Engineer: The target is a bacterial putative pre-16S rRNA nuclease.

Target sequence: MQEQPRILALDVGTKTIGVAVSDPLGITAQAVETIRRQSVTQDLAQLQRLVQLYNPERFVVGYPLSMSGAPGPQAQFVETFVEHLRGLELPIDYIDERLTTKQAATALIATGMRRDKRKAVIDQQAAVLILQSYLDRRSRRQAAPDAHQEP

Starting nanobody, numbered sequentially: QVQLQESGGGLVQAGGSLKLSCTASGLTNSILMMGWFRQIARKKREFVASITKIGGRTNYLDSVKGRFIISRDDAKNTLYLQMNSLKPEDTAVYYCAAGLIQTPYTGPEKYDYWGQGTQVTVSS

A model of the two together, with the target as the first chain:
């Protein structure tokens, strides 16, 4: 059995932090929980518990870009939280979260789901979508390491 | 889909300077990391320098620290590499690279898009 180190992905919001983890084979993203934010100290304590539970090799954090590619209105908020997150001493990667949240919202609107129920599902799904996008890109890289050589 | 085009390569005397440019076009708004790599014939691409979109953090190969300066101009979608105090061992094809994931790691497998390369030749 070829196990991979775990990865924790975070969707950092003003009121919640959505959390996802990679499966032991590093192929699929699984929802873990949504942390209801209290204080930075309490939030980090919850994340430290998850680090102890999953022993991840890194965090992956969704970064809010505007459609122009500039930092979005919540970017400074995420960056500020990530500076505290560095205290847990794990590498932190960023990935663009713009399309994952819109894709989840569009799909749920098409199903006719109520607005308040859509928000709860979107928050949980955003971390999963962030992590799944990360894992898919990583898998593609490992399968073709020399694909970027030029003639 | 992102296209990268390097320019600014050429022949220069040892001790001289050269500035490389890399213009990005296409769907550039998801790029979170850019870097420069170089390749000598029959060898693997070597990391030279990188700069992150978030935080503007730079990283350099040890042998070019203090001589090369990476920078970017987001308004122009252009990455630069100022190369000073050039040595013959800096002779290589230099490649611009762009990544959709910002990571502290320097391997070429972390980058999604590549330019065609520009030749830098440093004569002794």
């Amino acid at each position: 059995m070829q196990e991979q180190p775990r990865i924790l992905a975070l969707d950092v919001g003003t009121k919640t932090i959505g959390v996802a983890v990679s499966d032991p084979l590093g192929i699929t993203a699984q929802a873990v929980e949504t942390i209801r934010r209290q204080s930075v100290t309490q939030d980090l304590a919850q994340l430290q518990r998850l680090v102890q539970l999953y022993n991840p090799e890194r965090f992956v954090v969704g970064y809010p870009l505007s459609m122009s590619g500039a930092p979005g209105p919540q970017a400074q908020f995420v960056e500020t939280f990530v500076e505290h997150l560095r205290g847990l001493e794990l590498p932190i990667d960023y990935i663009d979260e713009r399309l994952t949240t819109k894709q989840a919202a569009t799909a749920l609107i098409a199903t006719g789901m109520r607005r308040d129920k859509r928000k709860a599902v979107i928050d949980q799904q955003a971390a999963v979508l962030i992590l799944q996008s990360y894992l898919d890109r990583r898998s593609r890289r490992q399968a073709a390491p020399d694909a970027h050589q030029e003639p | 889909q992102v296209q990268l085009q390097e320019s600014g390569g050429g022949l220069v005397q040892a001790g001289g300077s050269l500035k490389l440019s890399c213009t990005a076009s296409g769907l550039t708004n998801s790029i979170l990391m850019m870097g420069w790599f170089r390749q000598i014939a029959r060898k693997k691409r070597e990391f030279v320098a990188s700069i992150t979109k978030i935080g503007g953090r730079t990283n350099y190969l040890d042998s070019v620290k203090g001589r090369f300066i990476i920078s970017r101009d987001d308004a122009k979608n252009t990455l630069y590499l100022q190369m000073n105090s050039l040595k013959p061992e800096d002779t290589a094809v230099y490649y611009c690279a762009a990544g959709l994931i910002q990571t502290p790691y320097t391997g070429p497998e972390k980058y999604d898009y590549w330019g065609q390369g520009t030749q830098v030749t440093v004569s002794s």

Analyst: All structures and binding effects here are computational predictions, not experimental measurements.

Engineer: What does I101M+D112G do in the nanobody's CDR3?

Analyst: It is predicted to impair binding severely. In the starting design, our template, I101 rests against target D93, I95, Y134 and R137, while D112 forms a salt bridge with target R141. Methionine is more flexible and glycine has no charge, but the variant has no reliable pose, and neither mutation can be singled out.

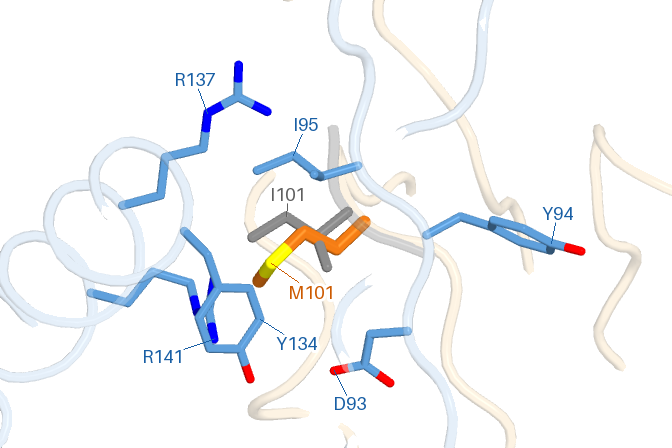
I101M near target I95, Y134 and R137, with the old side chain gray, the new one orange and target residues blue. Only one of the repeated predictions is pictured each time, with dashes for its possible hydrogen bonds; a bond that most other predictions lack is treated as absent in the text.

Engineer: How about L100W+I101M, also in CDR3?

Analyst: Binding is again predicted to be greatly impaired. Template L100 lies against target R137, and tryptophan may crowd that spot, though no dependable pose emerges. Both variants so far share I101M, which makes it a suspect without isolating it.

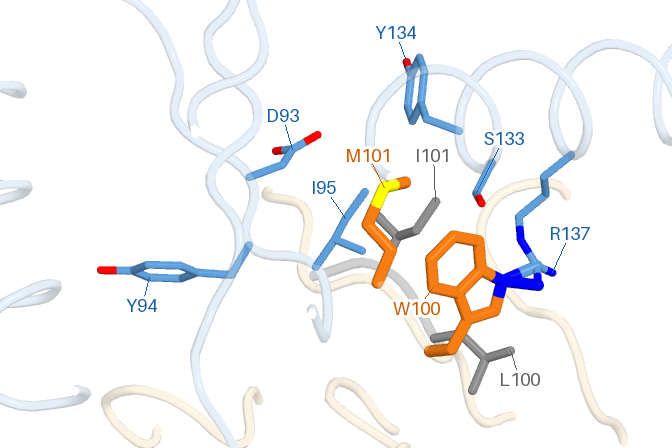
L100W+I101M near target I95, Y134 and R137.

Engineer: And I54R in CDR2?

Analyst: This single mutation is predicted to impair binding sharply. I54 nestles against target Y63, E79 and Y94. Arginine's placement is uncertain, but despite the nearby glutamate, a long charged side chain probably suits this aromatic patch poorly.

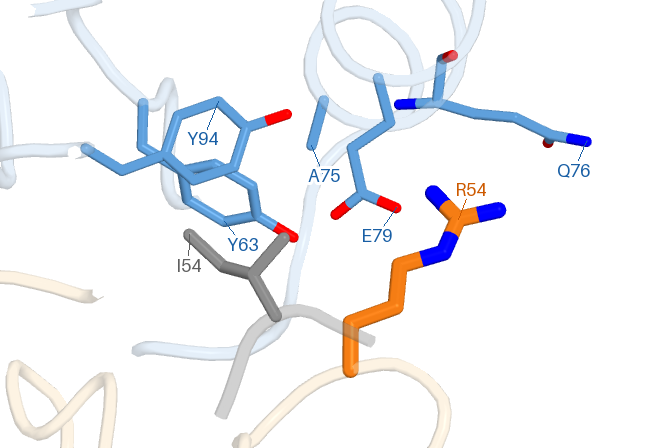
I54R near target Y63, E79 and Y94.

Engineer: What happens with S30W+Q102M, in CDR1 and CDR3?

Analyst: The pair is predicted to impair binding heavily. S30 hydrogen-bonds to target D96 and R98, while Q102 lies against target Y94 and shares a backbone hydrogen bond with it. Losing the small hydroxyl to a bulky ring could be costly, but without a trustworthy pose the cause stays open.

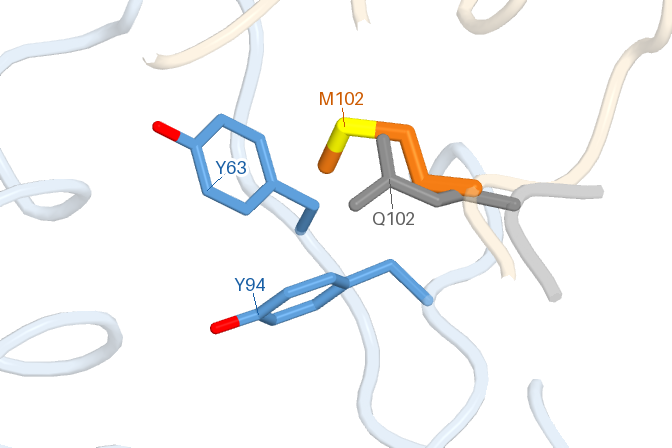
Q102M near target Y63 and Y94.

Engineer: What about G99A+K110Y in CDR3?

Analyst: This variant is predicted to improve binding and becomes the template. Neither original residue touches the target consistently, nor does A99, but the Y110 backbone hydrogen-bonds to target R137. D112 also gains a salt bridge to R137, and S30 packs against target D96, while I101 loses target D93. Alanine may stiffen the loop, and removing lysine may ease the approach to an arginine-rich helix; their contributions cannot be separated.

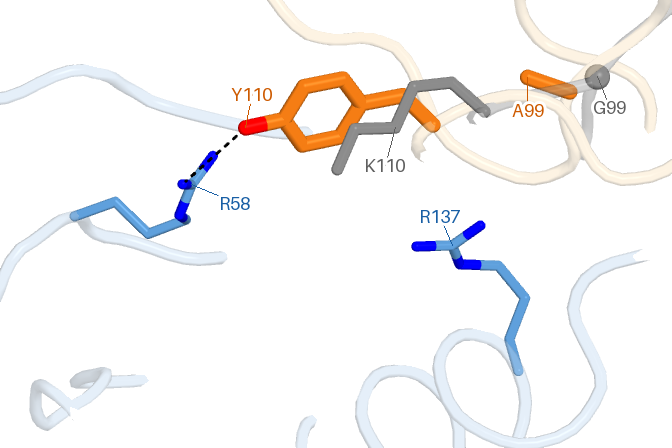
G99A+K110Y with target R58 and R137.

Engineer: How does N29D fare in CDR1?

Analyst: It is predicted to impair binding, so the template keeps N29. Aspartate trades contact with target G69 for a salt bridge to target R98, while the S30 packing on D96 and the D112 bridge to R137 disappear. Those losses may outweigh the new charge pair.

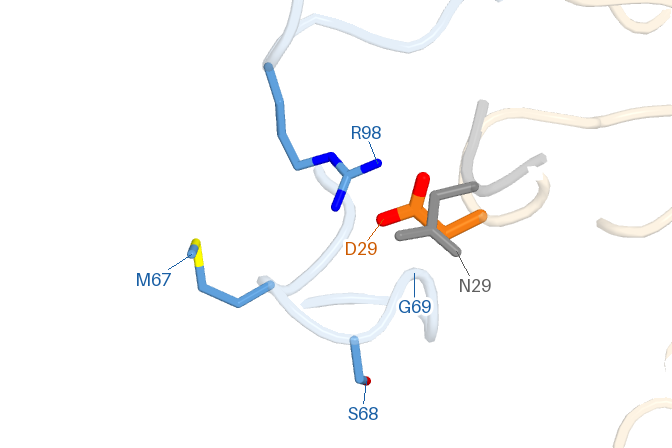
N29D near target M67, S68, G69 and R98.

Engineer: And Y105W in CDR3?

Analyst: Tryptophan here is predicted to impair binding. Y105 leans on target R58 and P91, whereas W105 keeps only P91. The pose shifts, and S30 stops packing against target D96. The larger ring seems to fit poorly beside R58.

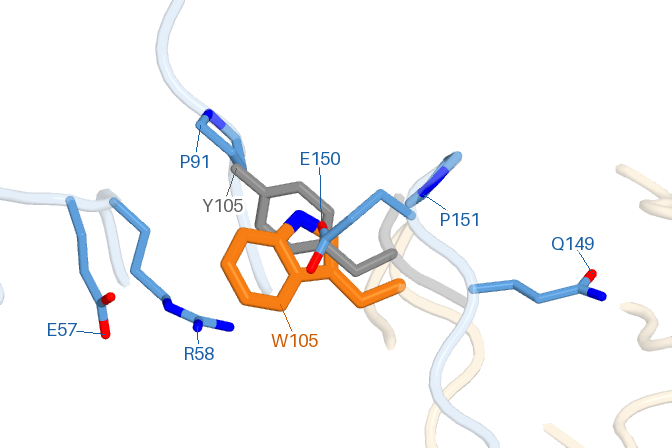
Y105W near target R58 and P91.

Engineer: What does Y105E do?

Analyst: It is predicted to improve binding and joins the template. Glutamate gives up target P91 but still lies along target R58, now adding a salt bridge. The S30 packing on D96 goes here too, so the difference from tryptophan probably lies with R58, whose positive charge suits an acid.

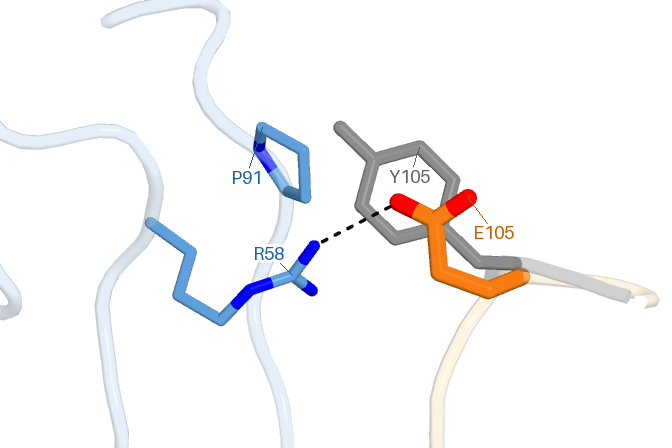
Y105E near target R58 and P91.

Engineer: What about I54F+I101V, in CDR2 and CDR3?

Analyst: Together they are predicted to impair binding. F54 keeps target Y63 but exchanges E79 and Y94 for L65 and P71. V101 retains isoleucine's partners, target I95, Y134 and R137. The relocated packing at 54 is the more visible change, though the smaller valine could also contribute.

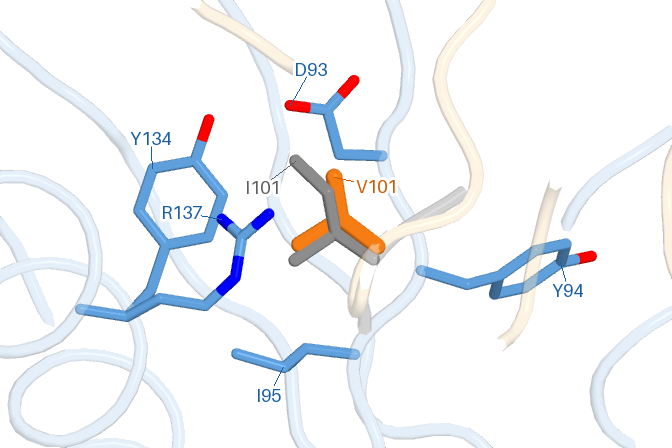
I101V near target I95, Y134 and R137.

Engineer: And N29D+R57T, in CDR1 and CDR2?

Analyst: Predicted binding is essentially unchanged, and the template stays. D29 again pairs with target R98, giving up a hydrogen bond to the target M67 backbone and contact with S68 and G69. T57 loses the binder arginine's salt bridge to target E83, but also its proximity to like-charged target R86. The effects may cancel, though the template has changed since N29D alone.

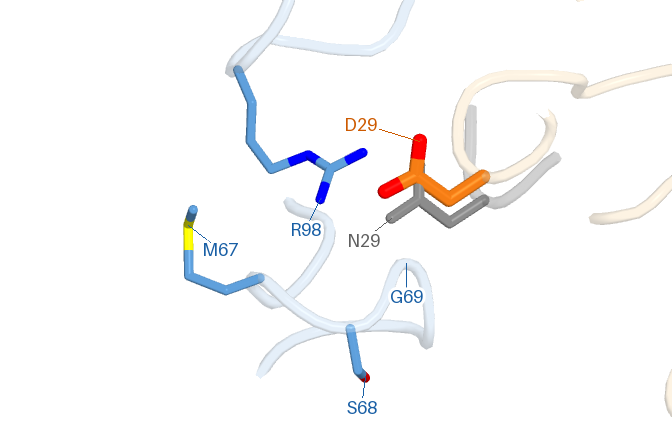
N29D near target M67, S68, G69 and R98.

Engineer: How does R57P+P104L fare, in CDR2 and CDR3?

Analyst: It is predicted to impair binding greatly. P57 loses the bridge to target E83, and L104 replaces proline's packing on target P91 with a backbone hydrogen bond to target D93. The R57T variant also lacks that bridge, so I suspect that adding one proline and removing another disturbs the loop shapes.

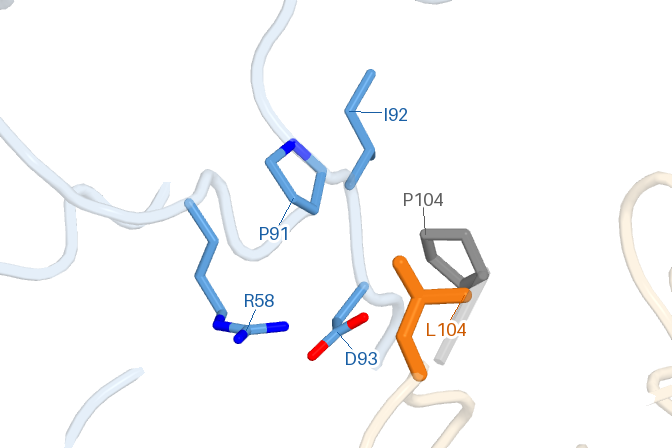
P104L near target P91 and D93.

Engineer: What about Y110F+Y111D in CDR3?

Analyst: The pair is predicted to impair binding drastically. In the template, the Y110 backbone bonds to target R137, and Y111 only grazes target R137 and R141. The variant cannot be placed reliably, and those contacts do not explain so large an effect.

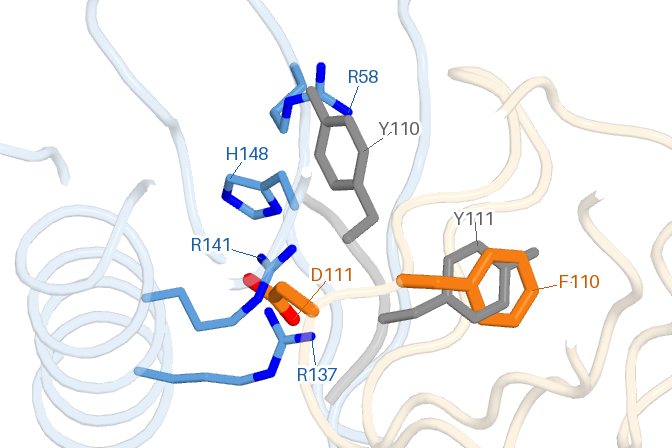
Y110F+Y111D laid onto the template's pose, near target R137 and R141.

Engineer: And P108L+D112T, in the same loop?

Analyst: Binding is predicted to be strongly impaired. P108 has no lasting target contact, and L108 merely brushes target Q149. T112 loses the salt bridges to target R137 and R141, hardly reaching the latter, and P104 leaves target P91. The missing charge is a plausible cause, although the loop also loses a proline.

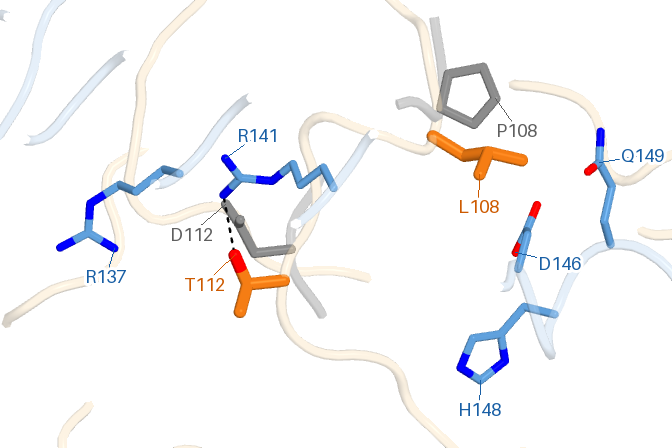
P108L+D112T near target R137, R141 and Q149.

Engineer: What does D112Y do alone?

Analyst: It is predicted to impair binding severely. Tyrosine hydrogen-bonds to target R140 and lies against R140 and R141, but both salt bridges vanish. In CDR1, S30 loses its bond to target R98 and L32 leaves target Y94. The new contacts apparently cannot replace the negative charge.

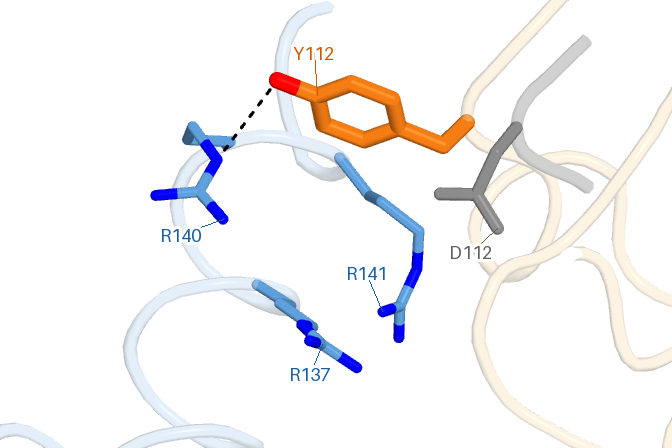
D112Y near target R137, R140 and R141.

Engineer: And D112E?

Analyst: It is predicted to leave binding about the same, so D112 stays. Glutamate preserves both salt bridges and packs against target R141, while the N29 backbone gains a hydrogen bond to target R98. Charge seems to matter more here than side-chain length.

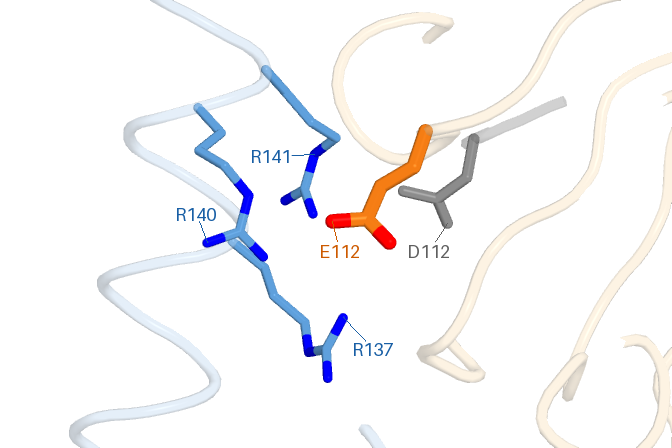
D112E near target R137, R140 and R141.

Engineer: How about L32I+P108I, in CDR1 and CDR3?

Analyst: This variant is predicted to impair binding. L32 contacts target Y94 and I95, but I32 reaches only Y94, and S30 loses its bond to target R98. I108 gains contact with target Q149. Isoleucine's branching may fit worse at 32, or the loop may miss its proline at 108.

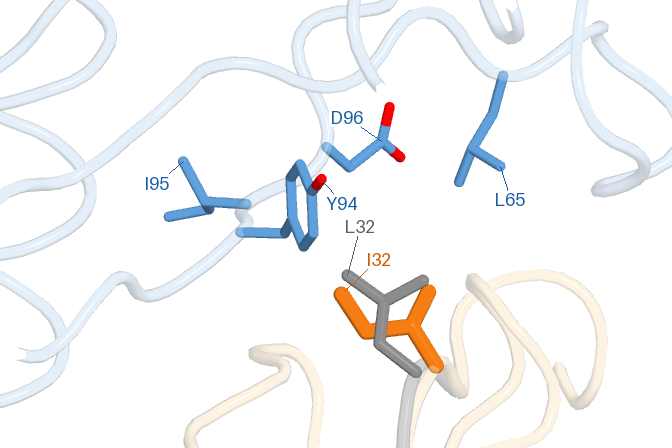
L32I near target Y94 and I95.

Engineer: Which design is best overall?

Analyst: The one carrying G99A+Y105E+K110Y. It is predicted to improve binding greatly over the start, and its interface is modelled with confidence.

Final sequence: QVQLQESGGGLVQAGGSLKLSCTASGLTNSILMMGWFRQIARKKREFVASITKIGGRTNYLDSVKGRFIISRDDAKNTLYLQMNSLKPEDTAVYYCAAALIQTPETGPEYYDYWGQGTQVTVSS

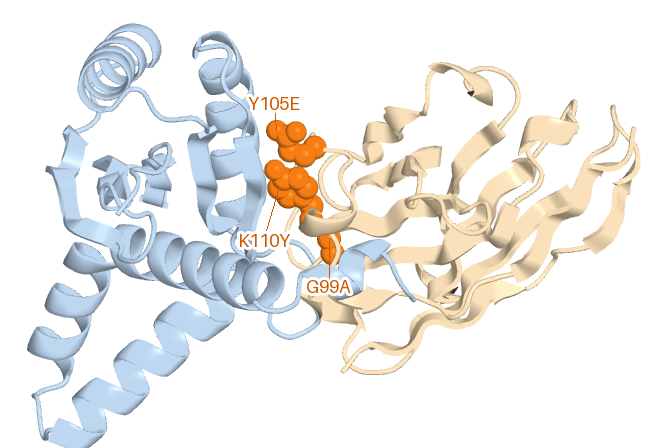
The final complex, with the target pale blue, the binder pale orange and side chains differing from the start as orange spheres.

Engineer: What does this target want from a binder?

Analyst: The predictions favor a hydrophobic center flanked by well-placed acids. Binder L32, I54 and I101 supply branched aliphatic side chains against target Y63, Y94, I95 and Y134. Q102 bonds to the backbone of target Y94, T103 bonds to target D93, and P104 covers target P91. Small polar N29 and S30 meet the target's M67–G69 loop and R98.

Binder position 105 favors glutamate opposite target R58, and 112 favors either acid opposite target R137 and R141. A99 and Y110 are supported as a pair.

The predictions argue against arginine at 54, tryptophan at 105 and removing the charge at 112. Variants that replace the aliphatic residues or the CDR3 prolines also fare worse, mostly in combinations that leave the cause uncertain. As N29D suggests, a new salt bridge need not help when existing contacts are lost with it.